# Fitting an antibody to a UBC core domain

Target, a UBC core domain-containing protein from Dikarya: MALSLVLGTLRIECGDNYPDVPPVISFVSKVNLSFVGPNGKVDPMKLPVLANWIPASTLETILVHMRREMAGAHNRKLPQPPEGSVY

Starting antibody Fv, heavy and light variable domains: VH: QVQLVQSGAEVRKPGASVKVSCKASGDSFSTQALSWVRQAPGQGLEWMGGILPVLEMINYAQAFQGRVTITANESTSTAYMELSSLRSEDTAIYYCARRRSLLSGFKYWGAGTLVTVSS VL: DIQMTQSPSTLSASIGDRVTITCRASEGINNMLAWYQQKPGKAPKLLIYKASTLDSGAPSRFSGSGSGTDFTLTISSLQPDDFATYYCQQLVVFPSTFGGGTKLEIK

Computed backbone of the complex, before any changes:
Amino acid sequence: MALSLVLGTLRIECGDNYPDVPPVISFVSKVNLSFVGPNGKVDPMKLPVLANWIPASTLETILVHMRREMAGAHNRKLPQPPEGSVY
Amino acid sequence: QVQLVQSGAEVRKPGASVKVSCKASGDSFSTQALSWVRQAPGQGLEWMGGILPVLEMINYAQAFQGRVTITANESTSTAYMELSSLRSEDTAIYYCARRRSLLSGFKYWGAGTLVTVSS
Amino acid sequence: DIQMTQSPSTLSASIGDRVTITCRASEGINNMLAWYQQKPGKAPKLLIYKASTLDSGAPSRFSGSGSGTDFTLTISSLQPDDFATYYCQQLVVFPSTFGGGTKLEIK
């Protein structure tokens, strides 16, 4: 079942094979984070919950893991794009 | 099971501000979207804004942009909505509502807070 | 913003009737649509989410269908407890807009 959600700055796309495959997650607002590529897409290989996806995982689990990665020392040090900038 | 307990009724004069609280019991406060919805007497439901606390993501309906401020305190599981520059048209019941999961509808609703704006 | 248009705005029906209420989105919302029942002086009660999933707290006579832009709520056999106002809501993007409501009255 294909689903699409925009929650503030996050876009979450659950494809037809969700939850057997992970959702595609992207930022609408520009961010500088170690697990986010230049087009705003979360790189699934750089966020362990996505890299090691299991169908029992929830969207909420992804959000908790994202917060944890954002709070990591290397991400906290990154300069962020101007507030309100978008891709 | 989640309960949403809202602060009590408020009376204000035009031009003032009001801040309504919504305390959630249970778990999952941080990861679920919480919204503020108002209903003027005899009218429909109007979505005002929402917050996803885990990532501090906030969005406001355009009609309230600049007048509404939504915040959350994760340690107390409490969300707040402050509406400024009040007018008589802002007289309404203000609800907080929360999803059970990000793919569900708003299962949990507060009982509502009546805000009356009169001179 | 995605606009949600409900019809009819008011509906009169008799106990036992099959009732349908419609909701149309101004752009595609997949199946991210919820239905609520509201009685006077009470908060809304969730009936249906994801367009067709019945909430555990809702009676089985309620059902939902549709995807994309056109959605329906059906009550298979109207009961006295069902006289209320019904709202749809899209949950795909902020602002998470509601339909204008449908008041279901006893005939």

The site has two parts. A target helix bearing L59, E60, L63 and R67 faces the heavy-chain loops CDR-H2 and CDR-H3, while a target strand, L3 to L7, runs beside the light chain. Numbering is sequential along each chain, not by an antibody scheme.

All structures and binding effects here are computed, and none is measured. Each trial mutates the template, meaning the best design so far.

## The edges of the interface

Q: Heavy-chain F106, in CDR-H3, makes no steady contact with the target. Does F106E reduce predicted binding?

A: No, it increases it, and F106E enters the template. The glutamate makes no steady contact either. Elsewhere, light-chain F94 gains a backbone hydrogen bond with target V6 and leaves target G8, while heavy-chain L52 leaves target L7. The benefit may be indirect, as the contacts do not clearly explain it.

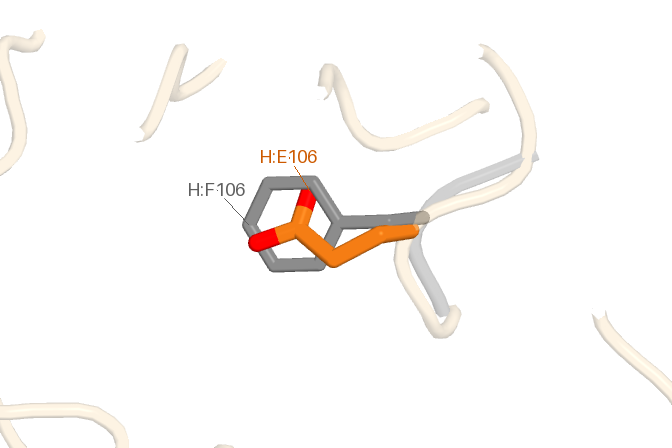
Heavy-chain F106E has its old side chain in gray and its new one in orange, with no target residue (blue in these close-ups) near enough to draw. Only one of the repeated predictions is pictured each time, with dashes for its possible hydrogen bonds; only those that persist from model to model count as bonds in the text.

Q: Heavy-chain N59 grazes target L7 and G8, and light-chain N30 rests against target L3. Is a variant with heavy-chain N59Y and light-chain N30Q predicted to bind more tightly than the template?

A: No, about as tightly, so the template stays. The tyrosine only brushes G8. The glutamine keeps L3 and hydrogen-bonds to target S4, but such bonds may merely replace those made with water.

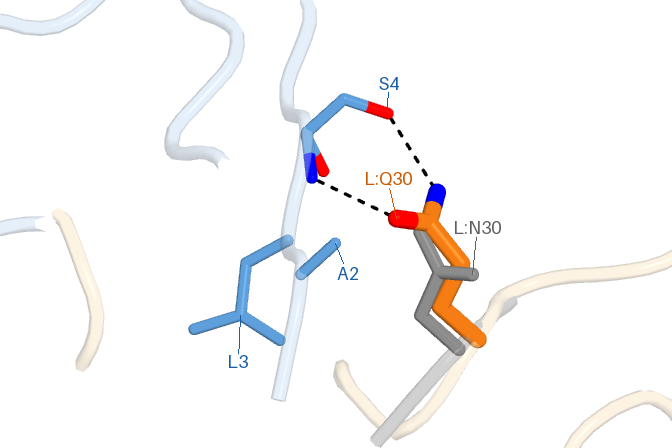
Light-chain N30Q is shown with target A2, L3 and S4.

## CDR-H2 and the target helix

Q: Heavy-chain L55 lies against target M66 and R67. Is L55F a mutation I'd regret ordering?

A: Probably, since predicted binding gets worse. The ring keeps both neighbours and also reaches target L10, L63 and M70. Touching more residues need not mean fitting better, and a rigid ring may crowd a spot that suits leucine.

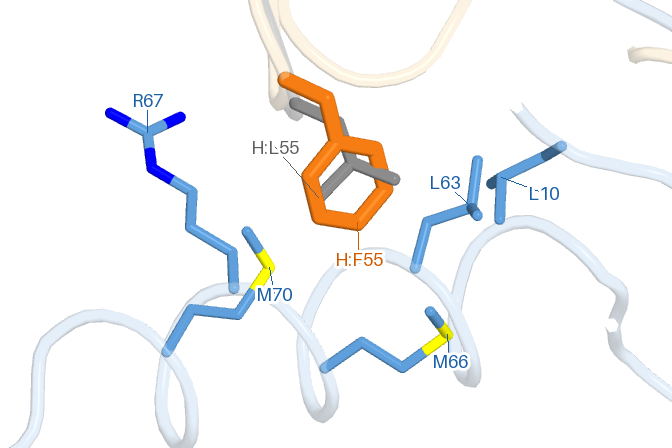
Heavy-chain L55F is shown with target L10, L63, M66, R67 and M70.

Q: Heavy-chain V54 sits against target L63, V64 and R67. How does the V54I variant bind compared with the template?

A: It is predicted to bind much as the template does, and is not kept. Isoleucine meets the same residues, while heavy-chain L55 loses target M66. There seems to be room for a slightly longer nonpolar side chain.

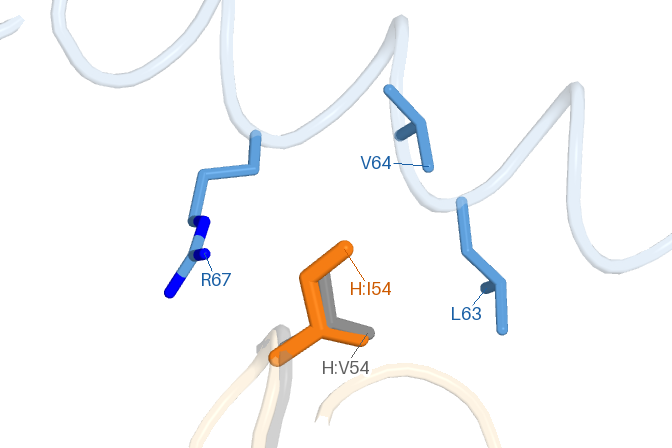
Heavy-chain V54I is shown with target L63, V64 and R67.

Q: With heavy-chain V54 still on that patch and light-chain N30 on target L3, is binding worse or better with heavy-chain V54E plus light-chain N30S?

A: Far worse in the prediction, which yields no reliable placement of the antibody. Burying a charge beside target L63 and V64 is a plausible cost, though the serine may share the blame.

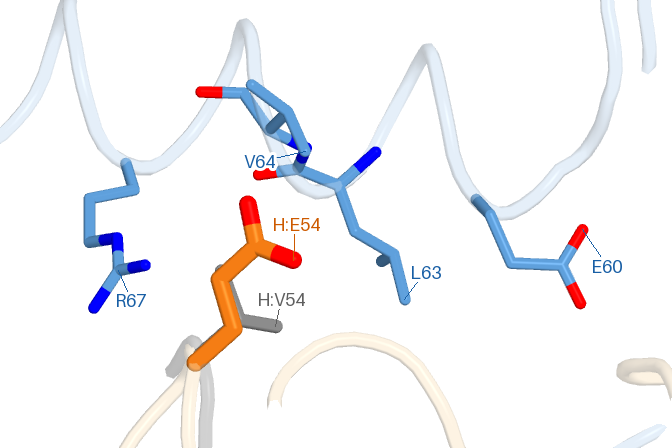
Heavy-chain V54E, overlaid on the template's pose, is shown with target E60, L63, V64 and R67.

## The light-chain loops and their heavy-chain neighbours

Q: Heavy-chain L52 touches target L63. Light-chain F94 leans on target L7 and shares a backbone hydrogen bond with target V6. What is the effect of heavy-chain L52Q with light-chain F94Y?

A: Unfavourable: modelled binding suffers greatly. Both side chains keep their partners, and heavy-chain L55 gains target L63, but the bond to V6 disappears. Each mutation brings a polar group toward a leucine, where shedding water probably earns little in return.

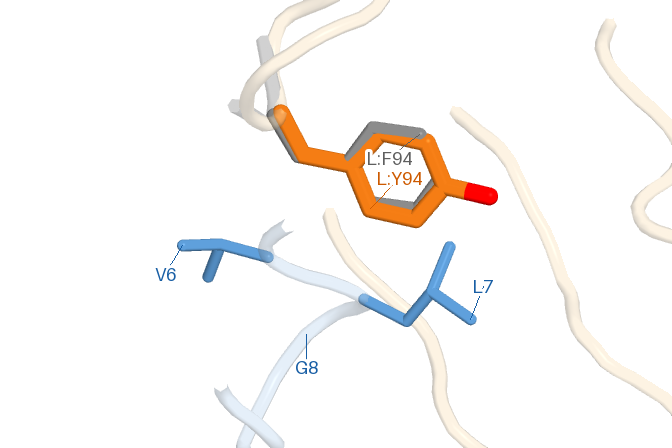
Light-chain F94Y is shown with target V6, L7 and G8.

Q: Light-chain N30 contacts target L3, and light-chain V92 pairs its backbone with that of target V6. Do N30F and V92T together reduce predicted binding?

A: No, they increase it, and both join the template. Phenylalanine covers target L3 and S4, while threonine keeps the V6 bond and adds one to the S4 backbone. Heavy-chain L103 also gains contact with target L3. Nonpolar cover and a small, well-placed hydroxyl could each help, but their shares cannot be separated.

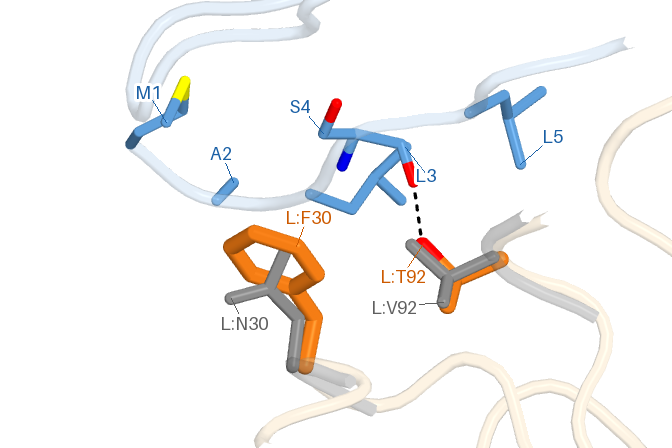
Light-chain N30F and V92T are shown with target residues M1 to L5.

Q: Heavy-chain L55 rests on target M66 and R67, and heavy-chain R99 skims target L7. Is the variant with L55Y and R99I expected to bind more tightly than the template?

A: No, far less tightly, and its position on the target is uncertain. Another ring at position 55 may crowd the helix, as suspected for phenylalanine, although losing the arginine could matter too.

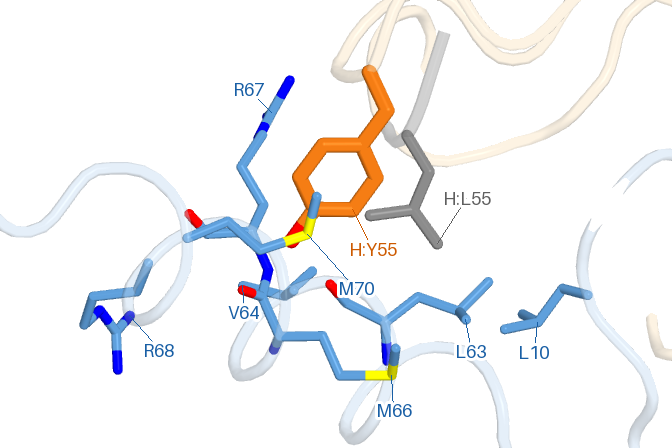
Heavy-chain L55Y, overlaid on the template's pose, is shown with target residues including L10, L63, M66, R67 and M70.

Q: Light-chain T92 hydrogen-bonds to the target backbone at S4 and V6, and light-chain V93 touches V6. Would I regret ordering T92Y with V93W?

A: Probably, as computed binding gets much worse. Tyrosine spreads over target S4, L5 and V6, tryptophan reaches target V6 and R11, and the heavy chain gains helix contacts. However, the S4 hydrogen bond goes, and light-chain M32 loses target L3. The strand edge may be too close for this much bulk.

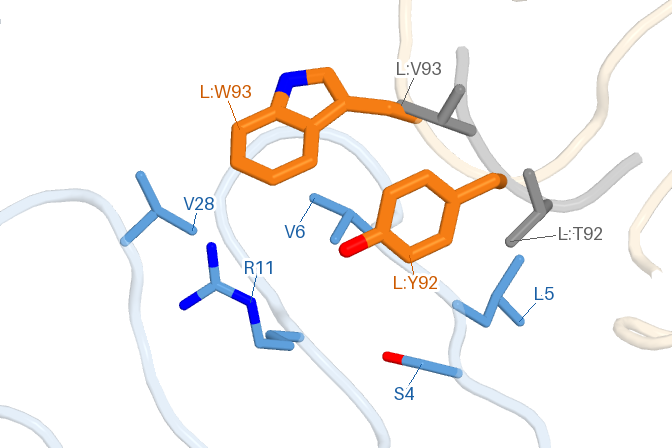
Light-chain T92Y and V93W are shown with target S4, L5, V6, R11 and V28.

## CDR-H3 and the surrounding loops

Q: Heavy-chain L103 bridges target L3 and L59, while light-chain F94 engages target V6 and L7. How does a variant with heavy-chain L103Y and light-chain F94V compare with the template?

A: It is predicted to bind far more weakly, with no dependable pose to inspect. Tyrosine might overfill the space between strand and helix, or valine might leave L7 poorly covered.

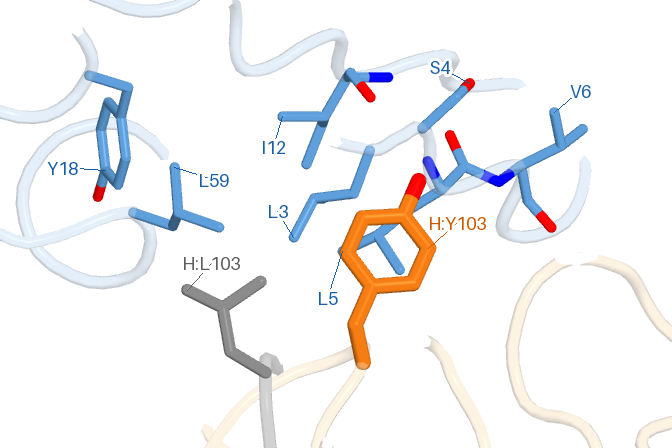
Heavy-chain L103Y, overlaid on the template's pose, is shown with target residues including L3, L5, Y18 and L59.

Q: Heavy-chain V54 now contacts target L63 and R67, and heavy-chain S101 just reaches target E60. Is predicted binding worse or better with V54I plus S101D?

A: Better, and both are carried forward. Isoleucine adds target V64 and a backbone hydrogen bond to R67, while aspartate only grazes E60. Heavy-chain Q32 gains a hydrogen bond to E60, and both it and heavy-chain L102 settle against that residue. Heavy-chain L55 loses target M66, and L102 loses target L7.

V54I alone is neutral on an earlier template, so the gain may depend on S101D, on the pairing or on the changed light chain.

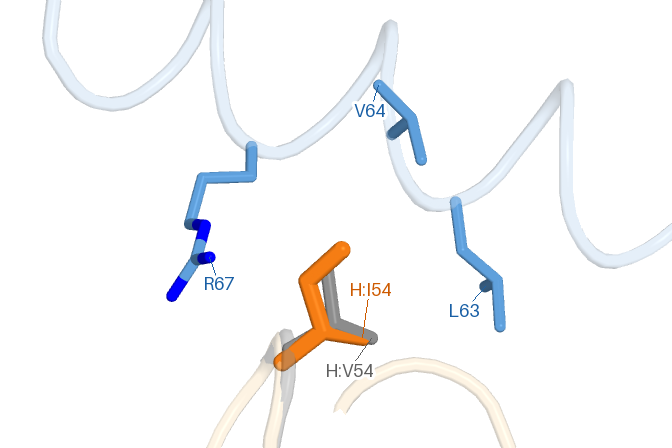
Heavy-chain V54I is shown beside target L63, V64 and R67.

Q: Heavy-chain I58 brushes target G8. Heavy-chain L102 nestles against target L59 and E60, with a backbone hydrogen bond to E60. What effect do I58E and L102Q have together?

A: A very unfavourable one: expected binding falls sharply, and no trustworthy arrangement emerges. Glutamine may be too polar beside L59, though the new charge at position 58 could also hurt.

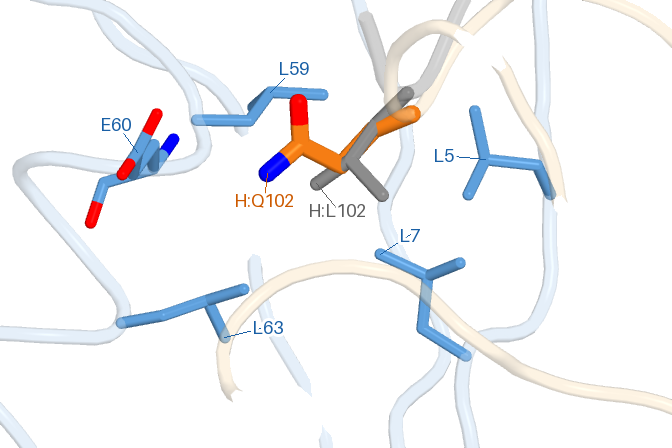
Heavy-chain L102Q is shown with target L5, L7, L59, E60 and L63.

Q: Heavy-chain L52 meets target L63, and light-chain L91 scarcely reaches target L5. Does heavy-chain L52P with light-chain L91F reduce predicted binding?

A: Yes, severely, leaving the contacts uncertain. Proline restricts the backbone and could distort CDR-H2, while phenylalanine could crowd CDR-L3.

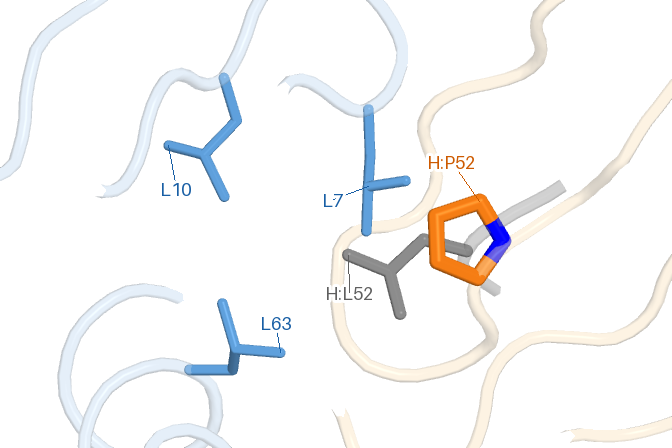
Heavy-chain L52P, overlaid on the template's pose, is shown with target L7, L10 and L63.

Q: Heavy-chain L102 sits on target L59 and E60, and light-chain F30 covers target L3 and S4. Does a variant with heavy-chain L102R and light-chain F30Y bind more tightly than the template?

A: No, it is predicted to bind far less tightly and cannot be placed reliably. Arginine might look like a partner for E60, but the nearby target leucines probably make a poor home for its charge. The tyrosine's part is unknown.

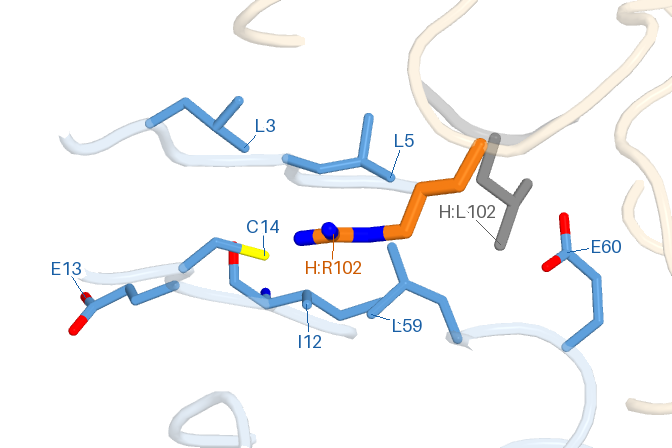
Heavy-chain L102R, overlaid on the template's pose, is shown with target residues including L3, L5, L59 and E60.

Q: Heavy-chain L102 has those same partners, and light-chain N31 lightly touches target L3. Would I regret ordering heavy-chain L102I with light-chain N31I?

A: Probably, because modelled binding gets worse. Heavy-chain I102 keeps the old contacts and adds target L5 and L63, and light-chain I31 meets target M1 and L3. Heavy-chain L52 gains target L7, while heavy-chain M57 loses target L10. The contacts do not explain the decline, though branching close to the backbone may strain either loop.

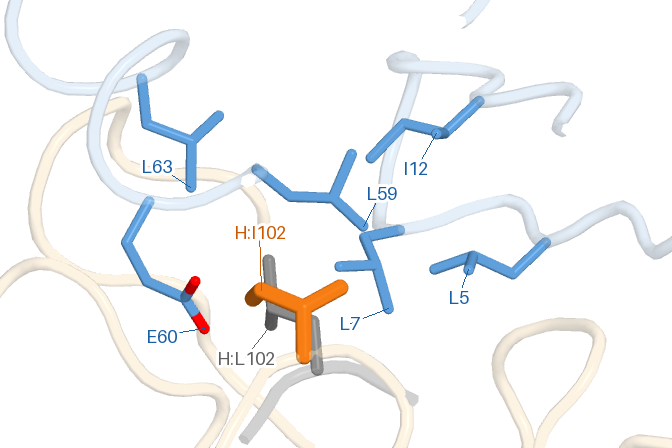
Heavy-chain L102I is shown with target L5, L7, I12, L59, E60 and L63.

## The whole interface

The best design overall carries heavy-chain V54I, S101D and F106E with light-chain N30F and V92T. It is predicted to bind far better than the start, through a confidently modelled interface.

Final sequence: VH: QVQLVQSGAEVRKPGASVKVSCKASGDSFSTQALSWVRQAPGQGLEWMGGILPILEMINYAQAFQGRVTITANESTSTAYMELSSLRSEDTAIYYCARRRDLLSGEKYWGAGTLVTVSS VL: DIQMTQSPSTLSASIGDRVTITCRASEGIFNMLAWYQQKPGKAPKLLIYKASTLDSGAPSRFSGSGSGTDFTLTISSLQPDDFATYYCQQLTVFPSTFGGGTKLEIK

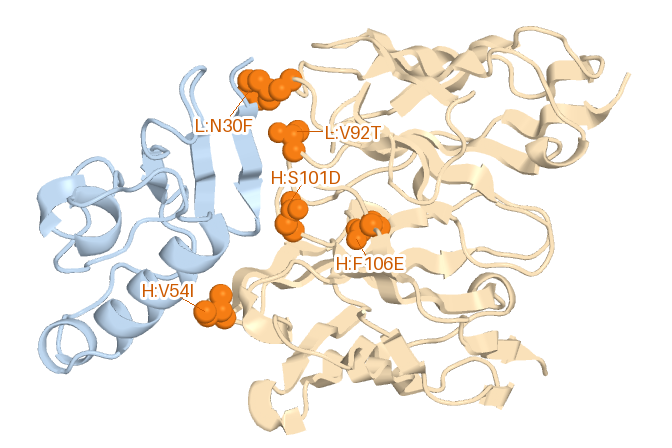
The final complex has the target in pale blue, the antibody in pale orange and the mutated side chains as orange spheres.

On the target helix, the predictions favour aliphatic side chains: leucine at heavy-chain 52, 55, 102 and 103, and isoleucine or valine at 54. Polar partners complete this patch, with heavy-chain Q32 hydrogen-bonding to target E60 and heavy-chain E74 forming a salt bridge with target R67. Glutamate is favoured at heavy-chain 106, and possibly aspartate at 101, despite little or no direct contact.

Along the target strand, they favour phenylalanine at light-chain 30 and 94, compact threonine and valine at 92 and 93, and intact hydrogen bonds to the target backbone at S4 and V6.

They discourage rings at heavy-chain 55, paired bulky residues at light-chain 92 and 93, and polar or charged replacements in the aliphatic patch, although most of these warnings rest on double mutations. On this target, extra contacts alone are a poor guide to better predicted binding.